The starting design was a nanobody (VHH) of 113 residues, directed at a DUF371 domain-containing protein.

Target sequence, possibly one domain of the full protein: MTLEEVVRAQGHENVSGEHASTLEVTSDDFLTPAGDCILAIEADRVPADFDEEFVKACQDANATITATIEADDQNVTVTGTGHPDLSFENDRSHVLRTSDYVDDRTVMVNADAAAGDVDRDLVDALADGSEATLTLSVEHSNE

Starting nanobody: DVQLQASGGGSVQAGGSLRLSCVASQNISRLPLLGWYRQVPGSQRERVALIVLSIINYAGSVEGRFTISRDNAKNSIYLQMNNLKPEDSAVYYCRASGVKSYWGQGTQVTVSS

Here is the predicted structure of the unmutated complex.
């Protein structure tokens, strides 16, 4: 069973995509150069907006979570897992983590890529201020 | 806790091959992430090859040359490294992860030109 949530956002001139362990999409309306994990701002939906069935599916360490970020004609897909402690209660940001650490912004752990791994063509499109789409999908493993 | 023991490193000439092994102290067949990372002194640990559930992902710099595999009966993860280059020289760490992450102690790979 595959469920998904779509978030629309914007790039920003300060998108650098340099962080080695996380990737973030935020509803904040600003980005400073220090925010090197943030690929998109002004997200129209936050983790707290997600459907209950999607959230429950993500609360399993054996669930596959896929994040696809698209801007212009560029995209990246990041694959990771769910975690029983994912709360989906944050009202500001979505964070993908290559580690197993969970806070209330975390929507994926054990990610196979962070912001620093994203193709520079996508980073450049986001740095030009292109509109961005984040699609999160979850597939529950057959047990 | 799961303990991981990495082995198979060594010195090899450029163009050569090595096979890394990682043996787990417990059954790892149900852990959703298995993989290999590498680290050069002074740099952050970087992804080399991961199995996330059934999906395999390689770093671009090793794709086509390295192959990750697993043997659940032996609680083992492998990395076959072919056509080695000097820039592949690093300490290689295996990882197994789910709710928690477990790391091997590392095995040194040195590729001379």
């Amino acid at each position: 069973m595959t469920l998904e949530e779509v978030v629309r956002a914007q790039g920003h001139e300060n998108v650098s995509g340099e962080h080695a362990s996380t990737l973030e999409v935020t509803s904040d309306d600003f980005l400073t150069p220090a925010g090197d994990c943030i690929l998109a701002i002004e997200a129209d939906r936050v983790p707290a907006d997600f459907d209950e069935e999607f959230v429950k599916a993500c609360q399993d360490a054996n669930a596959t979570i896929t994040a696809t970020i698209e801007a212009d004609d560029q995209n990246v897909t990041v694959t990771g897992t769910g975690h029983p402690d994912l709360s989906f209660e944050n009202d500001r940001s979505h964070v993908l983590r290559t580690s197993d650490y969970v806070d209330d912004r975390t929507v994926m752990v054990n990610a196979d890529a962070a912001a620093g791994d994203v193709d520079r063509d996508l980073v450049d499109a986001l740095a030009d201020g292109s509109e961005a789409t984040l699609t999160l999908s979850v597939e529950h493993s057959n047990e | 806790d799961v303990q991981l023991q990495a082995s198979g490193g060594g010195s090899v000439q450029a163009g050569g091959s090595l096979r890394l092994s990682c043996v787990a102290s417990q059954n790892i067949s149900r852990l959703p992430l298995l993989g290999w990372y590498r680290q050069v002194p002074g740099s952050q640990r970087e992804r080399v090859a991961l199995i996330v559930l059934s999906i395999i992902n390689y770093a671009g710099s090793v794709e086509g040359r390295f192959t990750i595999s697993r043997d659940n009966a032996k609680n083992s993860i492998y990395l076959q490294m072919n056509n080695l280059k000097p820039e592949d020289s690093a300490v290689y760490y295996c990882r197994a992860s789910g709710v928690k992450s477990y790391w091997g102690q590392g095995t040194q790979v040195t590729v001379s030109s």

Residues are numbered sequentially along each chain, not by an antibody scheme. All structures and outcomes described here were computed, from models assessed at the interface, and none was measured.

The nanobody sat across a patch of strands and loops. From its CDR1, Pro32 rested on target Thr81 and Leu33 on target Asn110. From CDR2, Val52 and Leu53 lay against the target's strand residues Gly80 and Thr64. Target Asp112, in a loop, was enclosed by the binder's Leu50, which packed against it, Asn57, which both packed and hydrogen-bonded, and framework Arg47, which bonded to its backbone.

CDR3 made mostly polar contacts. Its Arg95, Ser97 and the backbone of Gly98 hydrogen-bonded to target Asn110, and Arg95 also reached the backbone of target Thr98. Binder Val99 leaned on target Pro84 and bonded through its backbone to target His83, while the backbone of binder Ser101 bonded to target Asp100.

Each mutation was made in the binder and compared with the incumbent, the best design up to that point.

## Design 1: Leu53Gly

Leu53Gly, in CDR2, appeared plainly beneficial to predicted binding. Leucine had packed against target Thr64, whereas glycine only grazed it. Lost contact does not by itself explain a gain, but the leucine may have crowded the strand, or glycine's flexibility may have let the loop settle more comfortably. This design became the incumbent.

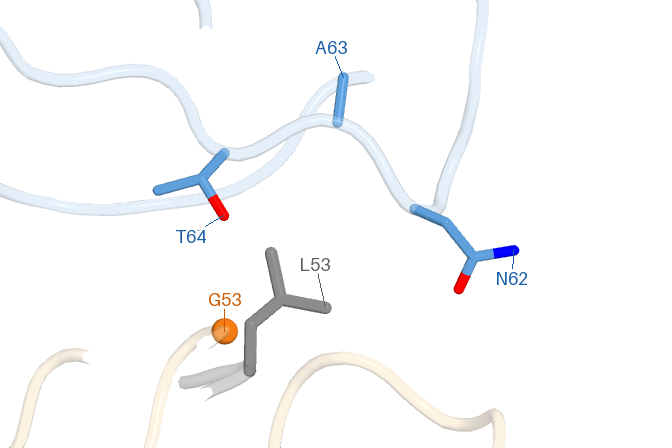
Leu53Gly beside target Asn62, Ala63 and Thr64, with the old side chain in gray, the new one in orange and target residues in blue. Only one of the repeated predictions is pictured each time, with dashes for its possible hydrogen bonds; some don't hold up in repeat predictions, and the text doesn't count them.

## Design 2: Ser101Thr

The predicted binding call for Ser101Thr, in CDR3, was no change. In the incumbent, serine hydrogen-bonded to target Asp100 through both its backbone and its side chain, and threonine did the same. Both carry a hydroxyl suited to an aspartate partner, and the added methyl group seemed to make no difference. Serine was retained.

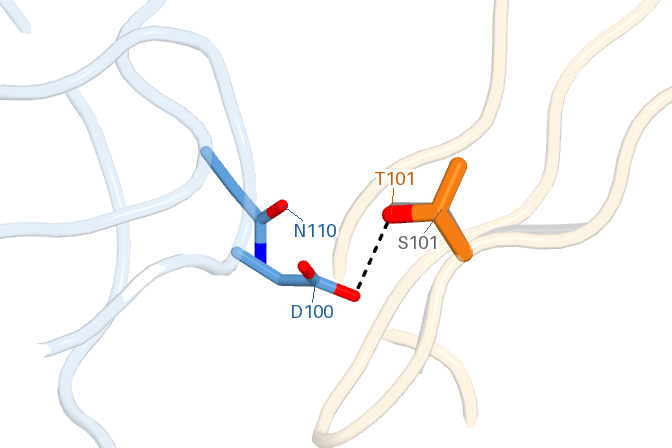
Ser101Thr with target Asp100 and Asn110.

## Design 3: Arg30Asp

Arg30Asp, in CDR1, was predicted to lower affinity sharply. Arginine had only brushed target Asn62, yet with aspartate the nanobody could not be placed reliably on the target. So faint a contact does not account for the loss. The target is rich in acidic residues, so turning a positive charge negative may have caused longer-range repulsion. Arginine stayed.

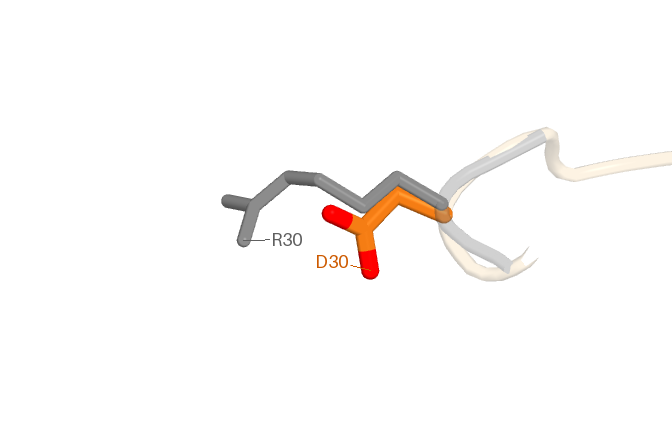
Arg30Asp laid onto the incumbent's pose, with no target residue near enough to be drawn.

## Design 4: Ile55Thr

According to the prediction, the CDR2 variant Ile55Thr bound far worse than the incumbent. Isoleucine had packed against target Thr79, on a strand, and the threonine version had no dependable binding position. Threonine is branched like isoleucine but shorter and more polar, so it may have surrendered the packing without reaching a partner for its hydroxyl. The mutation was dropped.

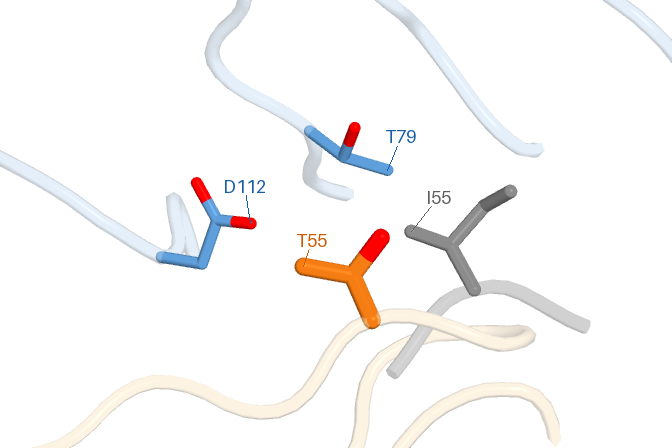
Ile55Thr with target Thr79 and Asp112.

## Design 5: Ile55Leu

In a word, the prediction for Ile55Leu was worse. Leucine still lay against target Thr79, as isoleucine had, so the contacts offered no clear explanation. The two are equally large and hydrophobic but branch at different carbons, which may have altered the fit against the strand. The incumbent was unchanged.

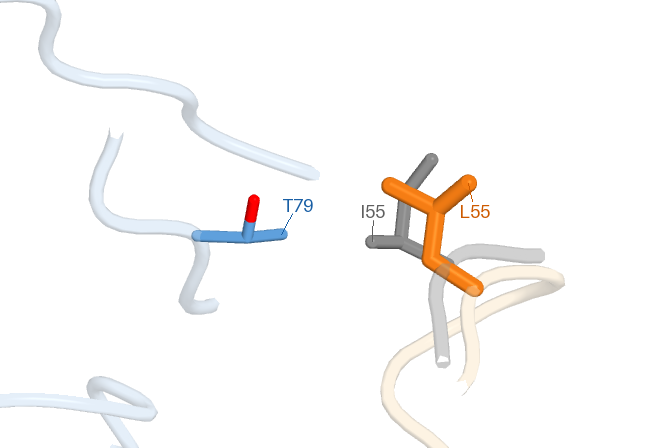
Ile55Leu with target Thr79.

## Design 6: Ser101Ala

Ser101Ala made the modelled nanobody bind much more weakly. Serine's backbone and side-chain bonds to target Asp100 gave way to a complex with no trustworthy arrangement. Alanine is serine without the hydroxyl, and since threonine had been tolerated, that group probably helped hold this part of CDR3 in place. Serine was kept.

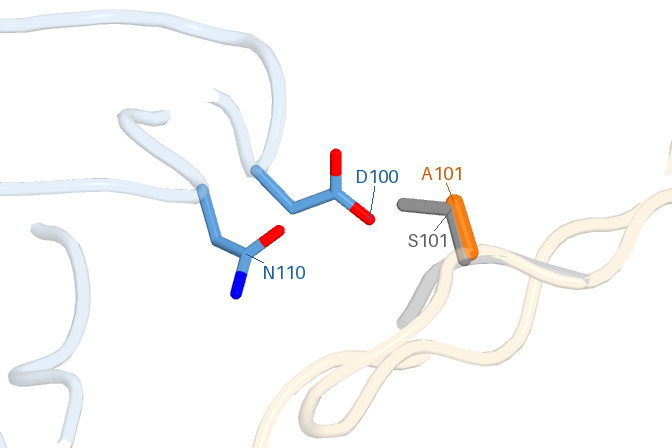
Ser101Ala superimposed on the incumbent's pose, with target Asp100 and Asn110.

## Design 7: Gly98Asn

Gly98Asn, in CDR3, appeared highly detrimental to predicted binding. Glycine had hydrogen-bonded through its backbone to target Asn110, while the variant found no convincing pose. Asparagine has the same backbone atoms, so the likely problem was a lack of room for a side chain, or a loop shape that glycine adopts most easily. It was not carried forward.

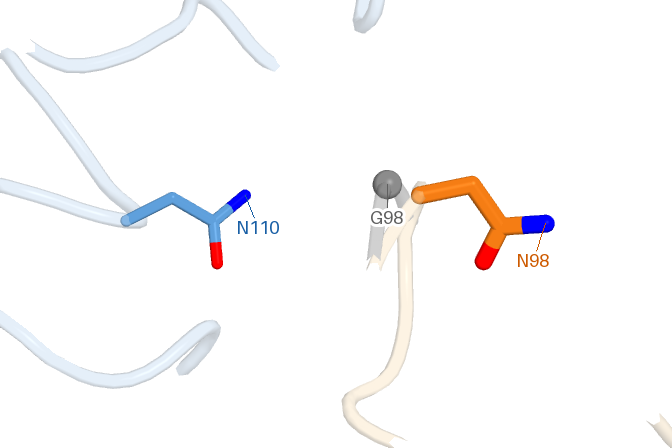
Gly98Asn laid onto the incumbent's pose, with target Asn110.

## Design 8: Leu50Phe

The computed binding call for Leu50Phe, in CDR2, was a large loss. Leucine had packed against target Asp112, but with phenylalanine the docking became uncertain. Binder Arg47 and Asn57 converged on the same aspartate, and a broad, rigid ring may not have fitted among them. Leucine remained.

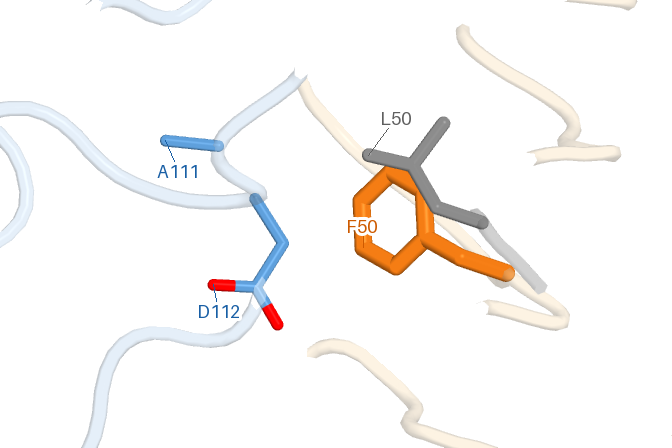
Leu50Phe with target Ala111 and Asp112.

## Design 9: Ile55Lys

Ile55Lys was predicted to be plainly affinity-enhancing. Like isoleucine, lysine packed against target Thr79, but it also hydrogen-bonded to that residue and formed a salt bridge with target Asp112. Its hydrocarbon stem can do the work of a hydrophobic side chain while its charged tip reaches polar partners. That combination probably explains why it improved on isoleucine where short threonine and nonpolar leucine had not. This design, carrying Gly53 and Lys55, became the incumbent.

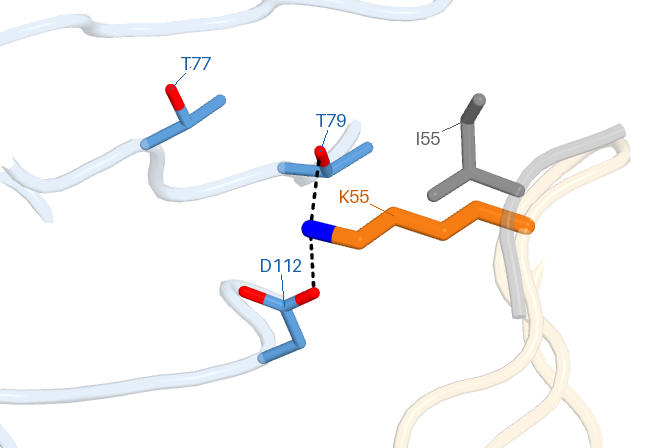
Ile55Lys with target Thr77, Thr79 and Asp112.

## Design 10: Leu31Phe

According to the prediction, the CDR1 variant Leu31Phe bound better than the incumbent. Neither leucine nor phenylalanine touched the target consistently, but over in CDR3, binder Val99 gained packing against target His83. The effect was therefore probably indirect, with the larger ring perhaps bracing the nanobody's own loops. Phe31 joined Gly53 and Lys55 in the new incumbent.

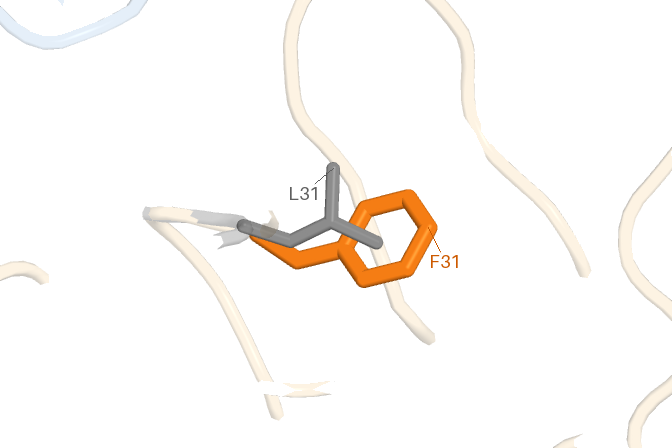
Leu31Phe, with no target residue close enough to be drawn.

## Design 11: Ser97Thr

Summed up briefly, the prediction for Ser97Thr, in CDR3, was far worse. Serine had hydrogen-bonded to target Asn110, and the threonine variant could not be positioned with confidence. The same swap had been neutral at position 101, but here binder Leu33, Arg95 and Gly98 were gathered around the same target residue, perhaps leaving no space for a methyl group. Serine stayed.

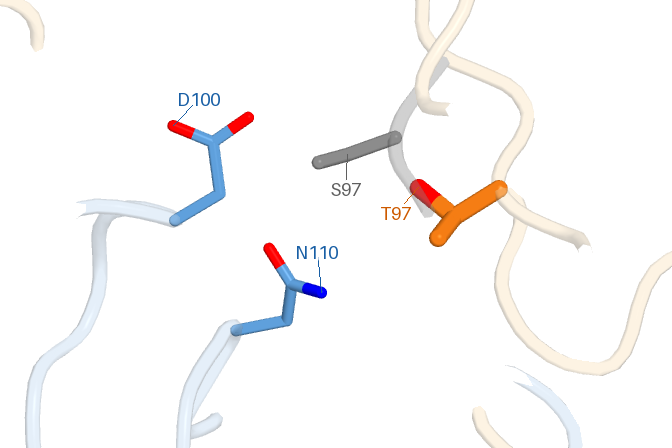
Ser97Thr with target Asp100 and Asn110.

## Design 12: Asn57Tyr

Asn57Tyr, in CDR2, made the binder plainly weaker in the prediction. Tyrosine kept asparagine's packing against target Asp112 but lost its hydrogen bond. Binder Arg47 gained packing against target Asp112 and Asp117, which evidently did not compensate. A short amide seemed better placed to bond with the aspartate than a hydroxyl at the far end of a ring. The incumbent stood.

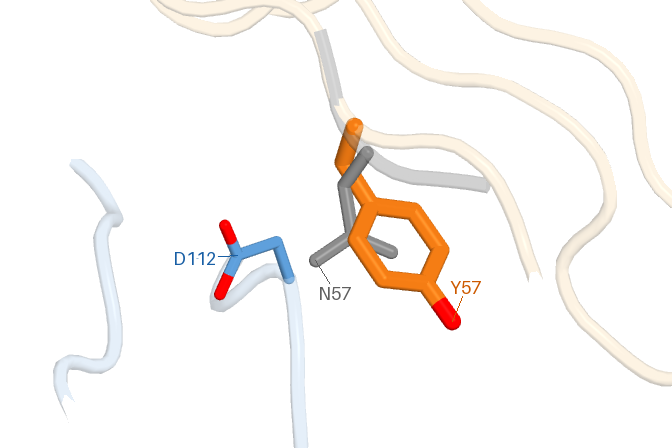
Asn57Tyr with target Asp112.

## Design 13: Leu50Met

Leu50Met appeared very harmful to predicted binding. Methionine packed against target Asp112 as leucine had, but elsewhere binder Lys55 gained a hydrogen bond to target Thr66 and binder Val99 lost its packing against target His83. The longer, unbranched side chain may have shifted how the nanobody sat, though these changes do not fully explain so large a drop. It was discarded.

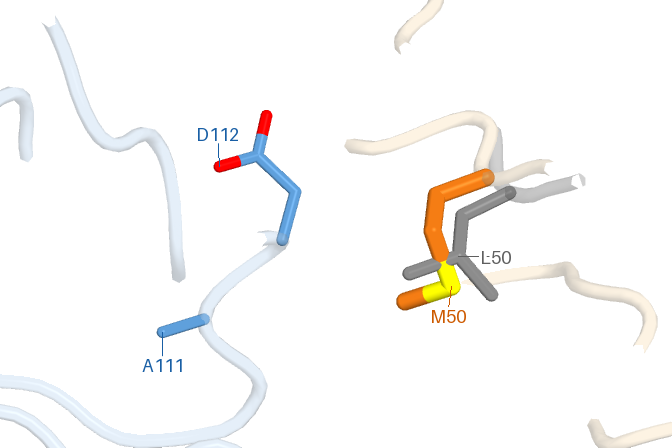
Leu50Met with target Ala111 and Asp112.

## Design 14: Leu50Ile

The predicted binding call for Leu50Ile was a plain loss. Isoleucine also preserved the packing against target Asp112, and again binder Val99 no longer packed against target His83. That even an isomer fell short suggested that this position depended on leucine's particular shape as well as its hydrophobicity. Leucine was retained.

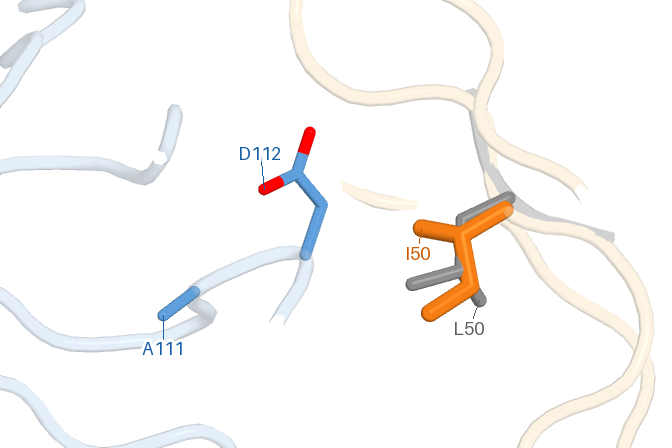
Leu50Ile with target Ala111 and Asp112.

## Design 15: Gly98Val

Gly98Val was computed to be strongly affinity-lowering. The incumbent had a backbone bond from glycine to target Asn110, whereas the variant had no reliable placement. With polar asparagine and nonpolar valine both faring badly, the need seemed to be for glycine's small size or backbone freedom. Glycine stayed.

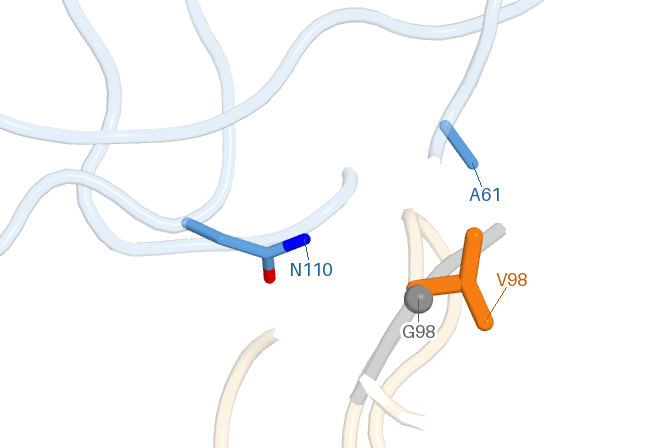
Gly98Val superimposed on the incumbent's pose, with target Ala61 and Asn110.

## Design 16: Leu50Asp

According to the prediction, the Leu50Asp variant bound far worse than the incumbent. Leucine's packing against target Asp112 was replaced by an uncertain pose. The mutation removed hydrophobic surface and would have set one negative charge beside another, and either could have contributed. It was not kept.

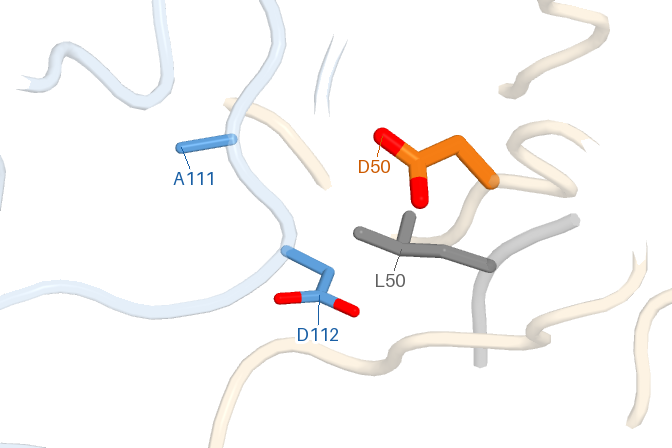
Leu50Asp with target Ala111 and Asp112.

## Design 17: Ser101Lys

Put shortly, the prediction for Ser101Lys was much worse. In this incumbent serine bonded to target Asp100 through its backbone, and with lysine no credible pose emerged. A positive charge near an aspartate might look attractive, but only serine and threonine had served here, suggesting that a short hydroxyl side chain mattered more. The incumbent held.

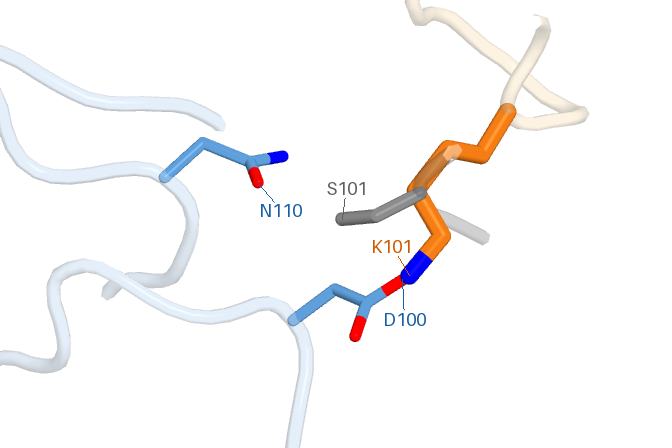
Ser101Lys laid onto the incumbent's pose, with target Asp100 and Asn110.

## What the predictions favored

The best design overall was design 10, which combined Leu31Phe, Leu53Gly and Ile55Lys. It was predicted to bind far better than the starting nanobody, and its interface was modelled with confidence.

Final sequence: DVQLQASGGGSVQAGGSLRLSCVASQNISRFPLLGWYRQVPGSQRERVALIVGSKINYAGSVEGRFTISRDNAKNSIYLQMNNLKPEDSAVYYCRASGVKSYWGQGTQVTVSS

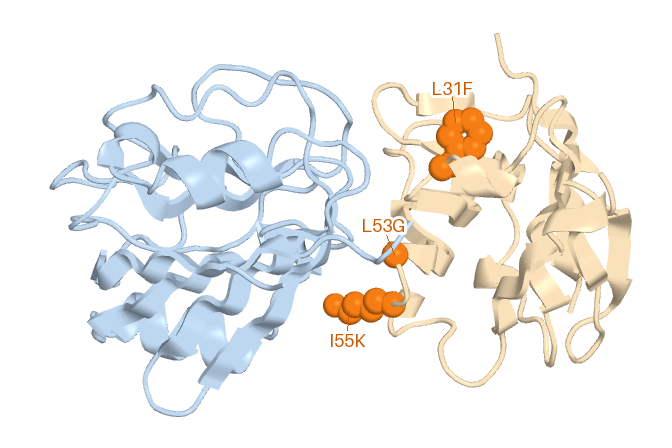
The whole final complex, with the target in pale blue, the binder in pale orange and the side chains that differ from the start as orange spheres.

The predictions favored a binder anchored around target Asp112 and Asn110. At Asp112 they favored leucine at binder position 50 for close packing, asparagine at 57 for a hydrogen bond, and lysine at 55 to pair with the charge while lying along target Thr79. Binder Arg47, never mutated, bonded to the backbone of Asp112 and in the final model also formed a salt bridge with target Asp117, in a helix.

Around Asn110, where binder Leu33 and Arg95 also made contact, they favored a compact CDR3: serine at 97, glycine at 98, and serine or threonine at 101 facing target Asp100. Glycine at 53 beside target Thr64 and phenylalanine at 31, out of steady contact, both helped, the latter possibly by seating binder Val99 against target His83.

The predictions argued against added bulk at binder positions 97 and 98, a different shape at 50, losing the hydrogen bond at 57 or the hydroxyl at 101, and aspartate at 30 or 50. Positive charge was favored at 55, where it could reach an acidic partner without giving up packing, but not at 101.